The target is a bacterial DUF411 domain-containing protein: MGWVNHLKDAGFTVNTTDVPSVTPIKTENGVPERVSSCHTATVDGYVIEGHVPAEDIKRMLNERPDITGIAVPGMPVGSPGMEGPNPQEFPVISFDDDGELAVYNVHKP

The starting binder is an antibody Fv: VH: QVQLVQSGAEVKKPGASVKVSCKASGYTSSFDFVHWVRQAPGQGLEWMGYIFPLIGFTKYNEKFKGKATMTSDTSASTAYMELSSLRSDDTAVYYCARDHLVKPGMEYWGQGTTVTVSS VL: DIVMTQSPSTLSASVGDRVTITCKASQSIKKHLAWYQQKPGKAPKLLISDASKLQSGVPSRFSGSGSGTEFTLTISSLQPDDFATYFCQQYKSDPYTFGQGTKLEIK

Predicted structure:
Amino acid sequence: MGWVNHLKDAGFTVNTTDVPSVTPIKTENGVPERVSSCHTATVDGYVIEGHVPAEDIKRMLNERPDITGIAVPGMPVGSPGMEGPNPQEFPVISFDDDGELAVYNVHKP
Amino acid sequence: QVQLVQSGAEVKKPGASVKVSCKASGYTSSFDFVHWVRQAPGQGLEWMGYIFPLIGFTKYNEKFKGKATMTSDTSASTAYMELSSLRSDDTAVYYCARDHLVKPGMEYWGQGTTVTVSS
Amino acid sequence: DIVMTQSPSTLSASVGDRVTITCKASQSIKKHLAWYQQKPGKAPKLLISDASKLQSGVPSRFSGSGSGTEFTLTISSLQPDDFATYFCQQYKSDPYTFGQGTKLEIK
């Protein structure tokens, strides 16, 4: 819920769907397991995995890179919607149709 | 360049526990995963799971949930794996290994730690 | 779990031979496959990642190919240092799984 509010505050319109398991959705959308997180979203044909900051989503939508999506692995403290004491450095990782990974951005506390 | 040094061999009785350490030296990346792999005598390799020390995230092979506990101490550049309620079929060599989040493939391996469980 | 099946389980060969080891996955793993070499009493050594990417310091006589469900490791001209056990490993989905190994022996 905190991540959804973060996106709304950044100007996104967000629709949510609750499902018994997100695993079929991750597989269907080509999310590599080592970057998987708690939820999967889509925007303009791109996949957003986990607590990705709105700034990275906006950059991706502006640049339109030849990738499938971007991800924040796990639920690191300090990512949007995971605010708390002792925030952590966390990466944003891009992935393509072949599962090729690259560092897209790094957020430092 | 990167070296992984594991703790020494252990001989344990059934029901005991053991904690194996894996200390890294040299240049490492904060985005490295630390995997644990076991090899029973005369057998192949079996993936036990990994820890991503940057965020403390762990993933266990379901076979080892409840048996193995993986932790890390980033200030000491050391990963740990604890095995509980040891049985004779836990006798094996236990390896730690590292790869990078975006470059899969365990490039760096510790020397292995032999754990022998006998009555 | 994705089952990785290697063939053959044991391979006898002579120095200078070309050898091929096959690894079959029970479902598509795309290119997410690594090959390891292991000598007795030693840790495994990564030879190849992403099915075909040769690791730094690995001799060019080693090559890998394949995608989807079938993969091969080829040694073009076998050297004495190459007698070892070879393992494939998928990292497409957890649990990550290894093949049962192929022991390459001197003929």
């Amino acid at each position: 819920m905190g991540w959804v509010n973060h996106l709304k505050d950044a100007g996104f319109t967000v629709n949510t769907t609750d499902v018994p398991s997100v695993t079929p959705i991750k597989t269907e959308n080509g999310v590599p397991e080592r970057v998987s997180s708690c939820h999967t979203a889509t925007v303009d044909g791109y996949v957003i995995e986990g607590h990705v900051p709105a700034e990275d989503i906006k950059r991706m939508l502006n640049e339109r890179p030849d990738i499938t999506g971007i991800a924040v692995p796990g639920m690191p403290v300090g990512s949007p919607g995971m605010e708390g004491p002792n925030p952590q450095e966390f990466p944003v990782i891009s992935f393509d149709d072949d599962g090729e990974l690259a560092v897209y951005n790094v957020h430092k506390p | 360049q990167v070296q992984l040094v594991q703790s020494g061999a252990e001989v344990k009785k059934p029901g005991a526990s053991v904690k194996v350490s894996c200390k890294a030296s040299g240049y490492t990346s904060s985005f490295d995963f630390v995997h644990w792999v076991r090899q029973a005598p005369g057998q192949g390799l079996e993936w036990m799971g990994y820890i991503f020390p940057l965020i403390g995230f762990t993933k266990y092979n379901e076979k080892f949930k409840g048996k193995a506990t993986m932790t890390s101490d980033t200030s000491a550049s050391t990963a740990y794996m604890e095995l509980s309620s040891l049985r004779s079929d836990d006798t094996a060599v236990y390896y730690c290994a590292r790869d990078h989040l975006v470059k899969p493939g365990m490039e760096y391996w510790g020397q292995g730690t032999t754990v022998t469980v006998s009555s | 779990d994705i089952v990785m099946t290697q063939s053959p389980s044991t391979l006898s060969a002579s120095v200078g031979d070309r050898v091929t080891i096959t690894c079959k996955a029970s479902q598509s793993i795309k290119k997410h496959l690594a090959w390891y070499q292991q000598k007795p009493g030693k840790a495994p050594k990564l030879l190849i990642s992403d099915a075909s990417k040769l690791q730094s310091g690995v001799p060019s006589r080693f090559s890998g190919s394949g995608s989807g469900t079938e993969f091969t490791l080829t040694i073009s001209s076998l050297q004495p240092d190459d007698f070892a056990t070879y393992f494939c490993q998928q990292y497409k989905s957890d649990p990550y799984t290894f093949g049962q190994g192929t022991k390459l022996e001197i003929k």

The site combines a largely hydrophobic strand surface, including Pro91, Ile93 and Val103, with loops carrying Glu33, Arg34, Gln88 and Glu89. Antibody residues are always marked heavy or light, and unmarked residues belong to the target. Numbering is sequential along each chain. Every structure and binding effect here is computed, not measured.

## Variant 1: heavy 30 and 101

We begin with lysine in place of heavy Ser30, which only grazes Glu89, and isoleucine in place of heavy Leu101, which touches Ile93 and makes a backbone hydrogen bond to Arg34.

Predicted binding is improved, and this design becomes the incumbent. The lysine forms a salt bridge with Glu89, despite nearby Lys108, while the isoleucine adds Val35 and Pro73 to the old contacts. Either charge pairing or fuller packing could be responsible.

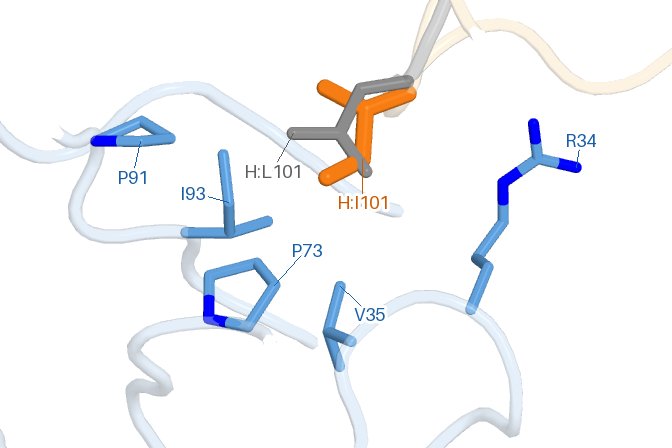
Isoleucine (orange) in place of heavy Leu101 (gray), with target Arg34, Val35, Pro73 and Ile93 in blue. In every panel, a dashed line is a polar contact in that particular model; the text counts only contacts that most of the models share.

## Variant 2: heavy 33, 55 and 56

Leucine goes in place of heavy Phe33, which rests on Arg34, and threonine in place of heavy Ile55, which meets Pro76 and Gln88. Aspartate replaces heavy Gly56, which has no lasting contact.

The trio is predicted to be advantageous and is carried forward. Threonine keeps Pro76 and a backbone hydrogen bond to Gln88 while gaining Phe90. Aspartate brushes Gln88, and leucine eases away from Arg34. Polar side chains may suit the surroundings of Gln88.

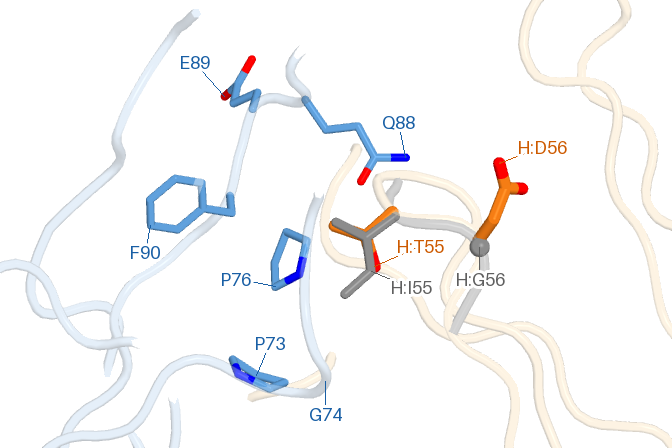
Threonine and aspartate in place of heavy Ile55 and heavy Gly56, with target Pro76, Gln88 and Phe90.

## Variant 3: heavy 99 and 101, light 96

Glutamate stands in for both heavy Asp99, salt-bridged to Arg34, and light Tyr96, hydrogen-bonded to Glu33. Leucine returns in place of heavy Ile101, which contacts Arg34, Pro73 and Ile93.

Predicted binding is essentially unchanged, so the incumbent stays. Both glutamates pair with Arg34, but heavy positions 100 and 101 lose their backbone hydrogen bonds to it, perhaps cancelling the gain.

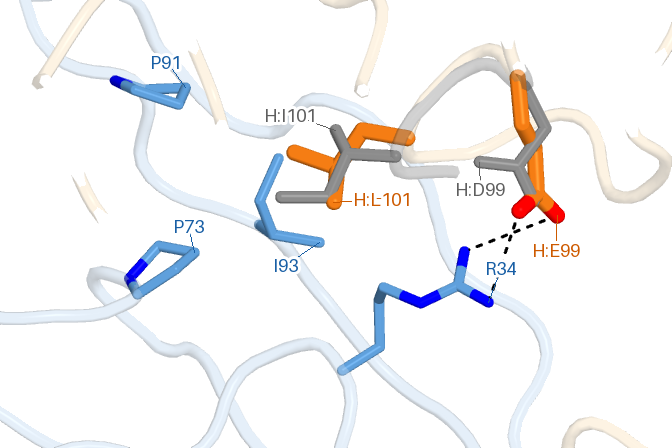
Leucine and glutamate in place of heavy Ile101 and heavy Asp99, with target Arg34 and Ile93.

## Variant 4: heavy 30, 50 and 104

This variant has arginine in place of heavy Lys30, Glu89's partner; histidine in place of heavy Tyr50, hydrogen-bonded to Glu33; and aspartate in place of heavy Pro104, which lies against Arg34.

Predicted binding is sharply reduced. Arginine preserves the salt bridge, but neither histidine nor aspartate holds a contact, making those two the likelier causes.

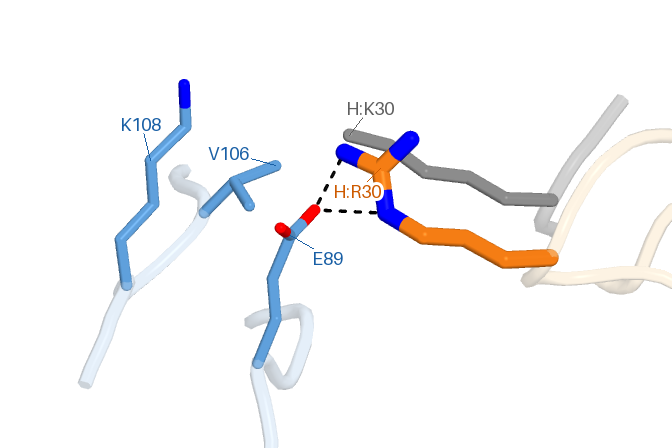
Arginine in place of heavy Lys30, with target Glu89 and Lys108.

## Variant 5: heavy 50 and 102, light 31

Lysine replaces heavy Tyr50 beside Glu33, and isoleucine replaces light Lys31, salt-bridged to Glu100. Methionine goes in place of heavy Val102, nestled among the target's Ile93, Leu101, Ala102 and Val103.

These swaps are predicted to be severely damaging. The complex cannot be modelled reliably, so there are no contacts to explain why.

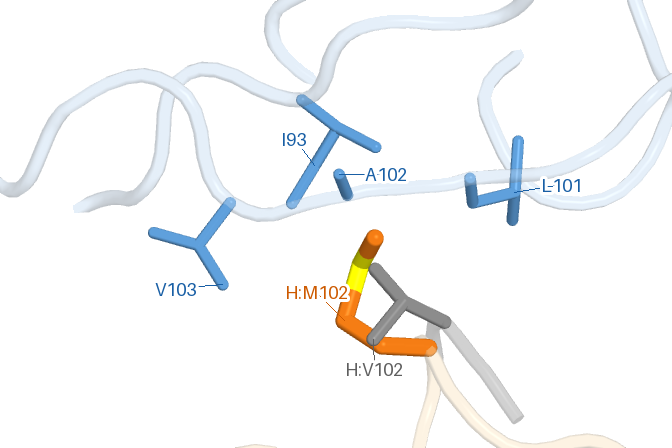
Methionine in place of heavy Val102, with target Ile93, Leu101, Ala102 and Val103.

## Variant 6: heavy 33, 56 and 101

Three starting residues return: phenylalanine in place of heavy Leu33, which skims Arg34; glycine in place of heavy Asp56, which skims Gln88; and leucine in place of heavy Ile101, on Pro73 and Ile93.

Against the incumbent, predicted binding is reduced. Packing around Arg34 increases, but heavy Tyr50 lets go of Glu33 and the light touch on Gln88 disappears, losses that may outweigh it.

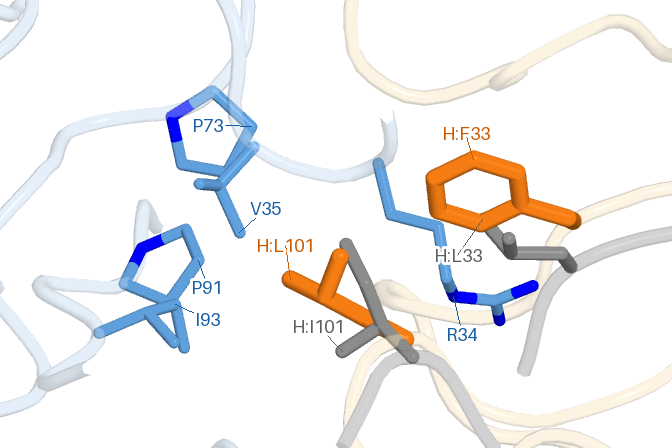
Leucine and phenylalanine in place of heavy Ile101 and heavy Leu33, with target Arg34, Pro73 and Ile93.

## Variant 7: heavy 103 and 104, light 96

Tyrosine replaces heavy Lys103, which hardly reaches Arg34, and aspartate replaces heavy Pro104, which presses on it. Tryptophan goes in place of light Tyr96, a partner of Glu33.

The combination is predicted to be highly damaging, although all three newcomers engage Arg34, aspartate through a salt bridge. Losing proline's rigid ring, or both tyrosine hydrogen bonds to Glu33 (light 96 and heavy 50), may cost more.

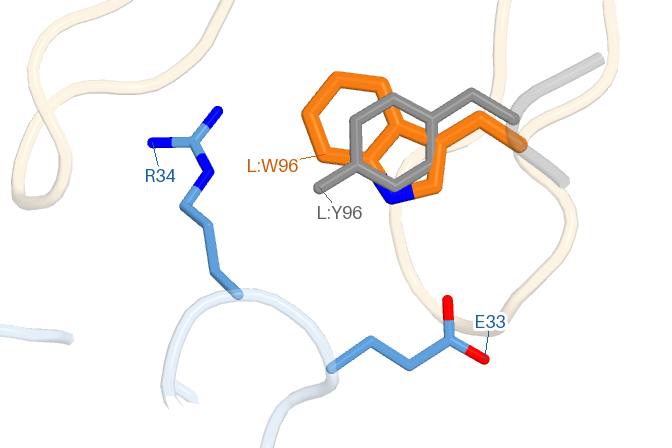
Tryptophan in place of light Tyr96, with target Glu33 and Arg34.

## Variant 8: heavy 31, 55 and 102

Glutamate goes in place of heavy Phe31, which covers Pro91 and Val106. Isoleucine replaces heavy Thr55, beside Pro76, Gln88 and Phe90, and arginine replaces heavy Val102 on the Ile93 patch.

Predicted binding is greatly reduced. Glutamate scarcely reaches Pro91, isoleucine retains only Pro76, and arginine keeps valine's neighbours. Placing charges against nonpolar surface probably sacrifices their hydration for little return.

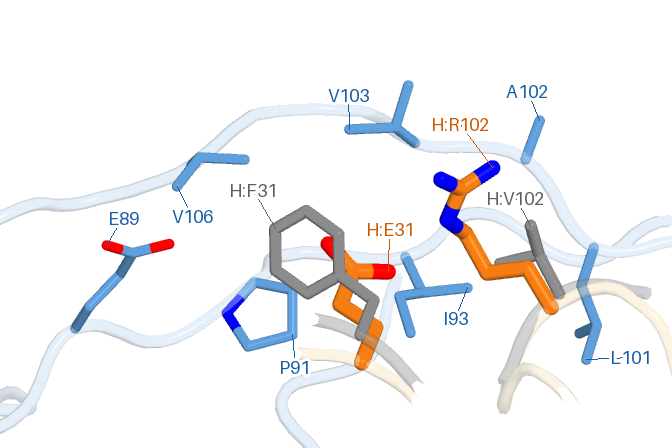
Arginine and glutamate in place of heavy Val102 and heavy Phe31, with target Pro91, Ile93 and Val106.

## Variant 9: heavy 57 and 101, light 96

Leucine goes in place of both heavy Phe57, on Gly74, and heavy Ile101, on Pro73 and Ile93. Glutamate replaces light Tyr96 beside Glu33.

Predicted binding is improved, giving a new incumbent. Heavy Leu57 spans Pro73 and Gly74, light Glu96 forms a salt bridge with Arg34, and heavy Lys59 hydrogen-bonds to Ser36, though the tyrosine bonds to Glu33 go. Variant 3 shares two of these swaps, so the difference lies in gaining heavy Leu57 or keeping heavy Asp99. The backbone bonds to Arg34 survive here, which may matter.

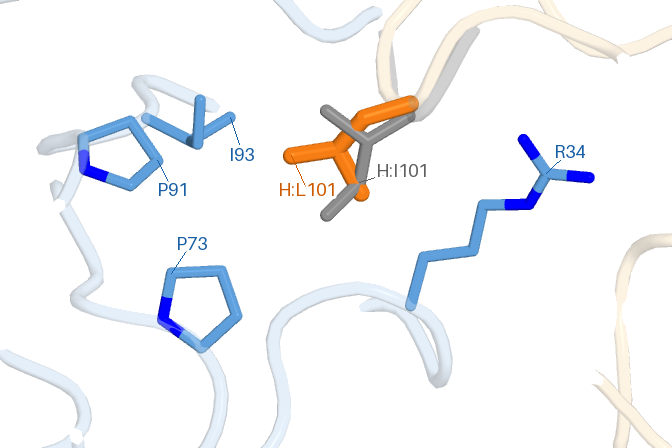
Leucine in place of heavy Ile101, with target Arg34, Pro73 and Ile93.

## Variant 10: heavy 31, 33 and 54

Valine appears in place of heavy Phe31, now covering Pro91, Val103 and Val106. Histidine replaces heavy Leu33, on Arg34, and aspartate replaces heavy Leu54, on Glu89.

Together they are predicted to be very damaging, and no trustworthy binding arrangement emerges. Lost aromatic packing and repulsion from Glu89 are plausible guesses.

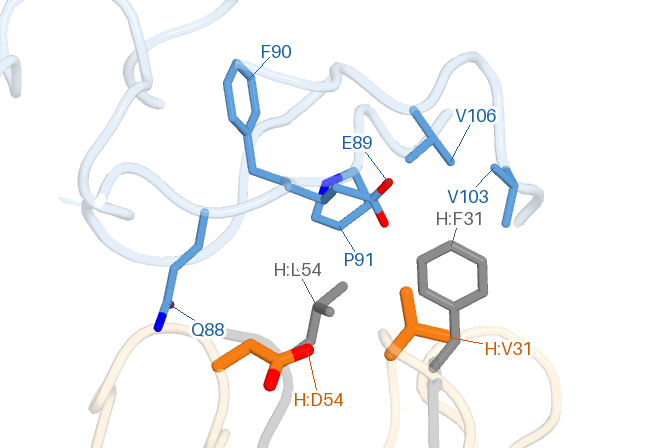
Valine and aspartate in place of heavy Phe31 and heavy Leu54, with target Glu89, Pro91 and Val106.

## Variant 11: heavy 33 and 54, light 94

Asparagine replaces heavy Leu33 at Arg34, and lysine replaces heavy Leu54 at Glu89. Arginine goes in place of light Asp94, which sits against the similarly charged Glu33.

Here predicted binding is reduced. Arginine gains a salt bridge to Glu33, while lysine merely leans on Glu89. Heavy His100 and heavy Leu101 lose their backbone bonds to Arg34, possibly outweighing the new charge pair.

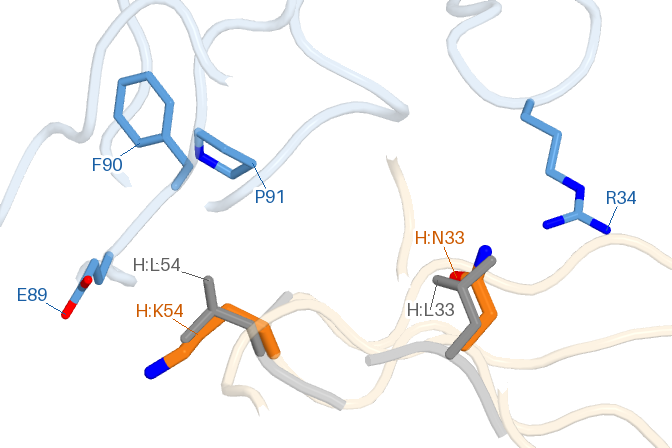
Lysine and asparagine in place of heavy Leu54 and heavy Leu33, with target Arg34 and Glu89.

## Variant 12: heavy 52, 100 and 104

Tryptophan goes in place of heavy Phe52, on Pro91, and glutamates replace heavy His100 and heavy Pro104, both in contact with Arg34.

Predicted binding is much reduced. Tryptophan adds Pro73 and heavy Glu104 pairs with Arg34, so the new contacts do not explain the drop. A loop loosened by losing proline might.

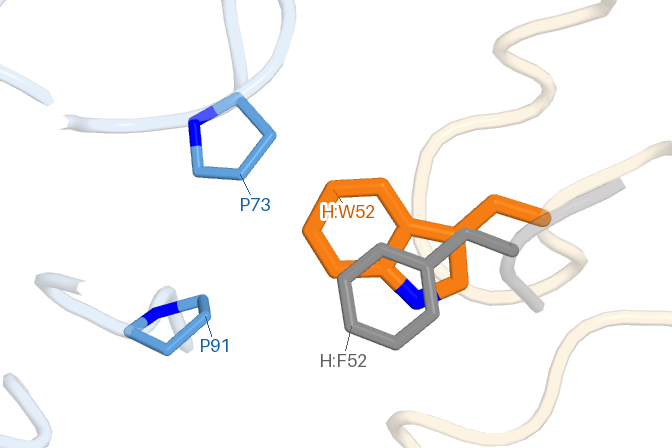
Tryptophan in place of heavy Phe52, with target Pro73 and Pro91.

## Variant 13: heavy 33 and 104

Two residues touching Arg34 change, with tryptophan in place of heavy Leu33 and glutamine in place of heavy Pro104.

The pair is predicted to be strongly damaging. Tryptophan stays on Arg34, but glutamine loses contact and heavy Phe52 leaves Pro91. The missing proline is again suspect, though tryptophan's bulk could contribute.

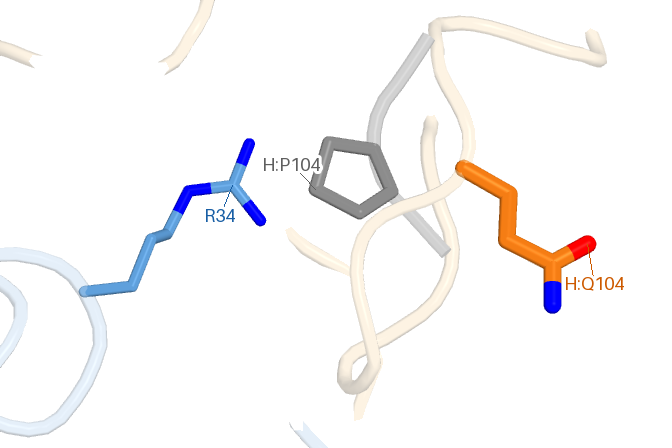
Glutamine in place of heavy Pro104, with target Arg34.

## Variant 14: heavy 100 and 104

Tryptophan goes in place of heavy His100, which makes a backbone bond to Arg34, and aspartate in place of heavy Pro104, on the same arginine.

Predicted binding is reduced by a wide margin. The antibody shifts: tryptophan meets Val103, aspartate finds no stable partner, and heavy Lys30 loses its salt bridge. This suggests the original loop helps position the whole interface.

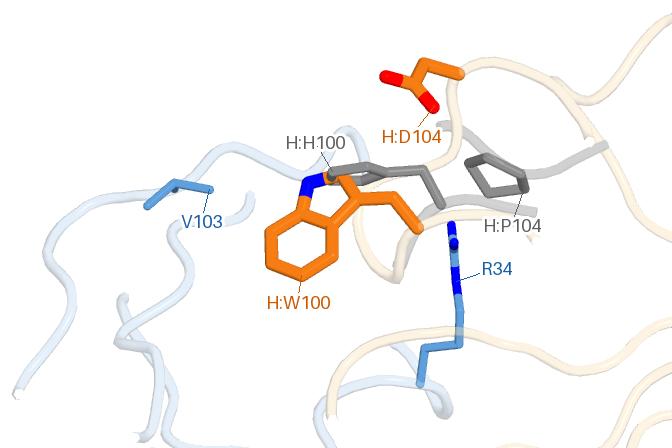
Tryptophan and aspartate in place of heavy His100 and heavy Pro104, with target Arg34 and Val103.

## Variant 15: heavy 55, light 30 and 32

Isoleucine goes in place of heavy Thr55, beside Pro76, Gln88 and Phe90. Serine replaces light Lys30 and lysine replaces light His32, removing side chains that bond to the backbones of Asp97 and Asp98, respectively.

The swaps are predicted to be tolerated, with no clear gain, and the incumbent remains. Isoleucine adds Pro73, and lysine keeps the Asp98 bond while pairing with Glu100. Serine's loss of the Asp97 bond may offset both.

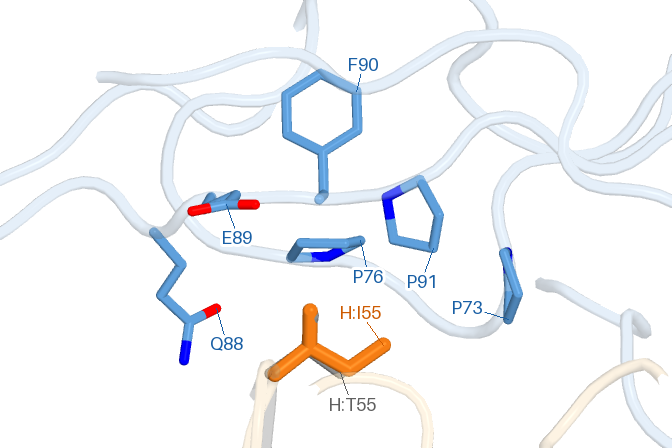
Isoleucine in place of heavy Thr55, with target Pro73, Pro76, Gln88 and Phe90.

## What this target wants

Variant 9 is the best overall, with predicted binding greatly improved over the start. It carries heavy Lys30, heavy Leu33, heavy Thr55, heavy Asp56, heavy Leu57 and light Glu96: VH: QVQLVQSGAEVKKPGASVKVSCKASGYTSKFDLVHWVRQAPGQGLEWMGYIFPLTDLTKYNEKFKGKATMTSDTSASTAYMELSSLRSDDTAVYYCARDHLVKPGMEYWGQGTTVTVSS VL: DIVMTQSPSTLSASVGDRVTITCKASQSIKKHLAWYQQKPGKAPKLLISDASKLQSGVPSRFSGSGSGTEFTLTISSLQPDDFATYFCQQYKSDPETFGQGTKLEIK

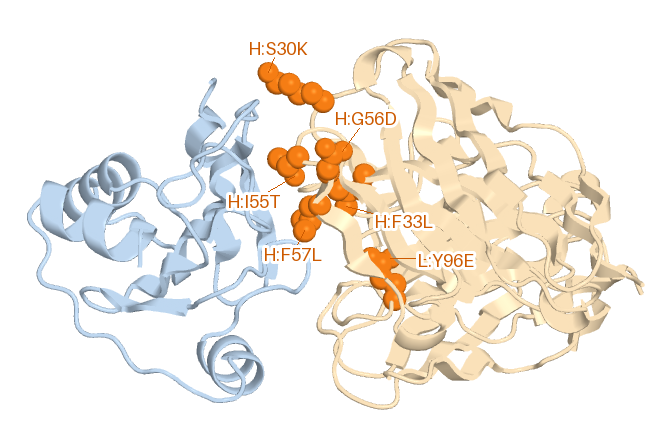
The final complex, with the target pale blue, the antibody pale orange and side chains that differ from the start as orange spheres.

No swap is tested alone, so individual preferences are inferences. The predictions favor surrounding Arg34 with acids at heavy 99 and light 96, backbone hydrogen bonds at heavy 100 and 101, and proline at heavy 104. On the strands they favor hydrophobic side chains: phenylalanine at heavy 31 and 52, leucine or isoleucine at heavy 101, and valine at heavy 102. Around these, they favor a positive charge at heavy 30 for Glu89 and leucine at heavy 57 for Pro73 and Gly74, while heavy 55 appears to accept threonine or isoleucine.

They argue against charges on the hydrophobic patch, and against buying a salt bridge at the expense of backbone bonds. Above all, every variant that replaces heavy Phe31, heavy Val102 or heavy Pro104 is predicted to bind far less well.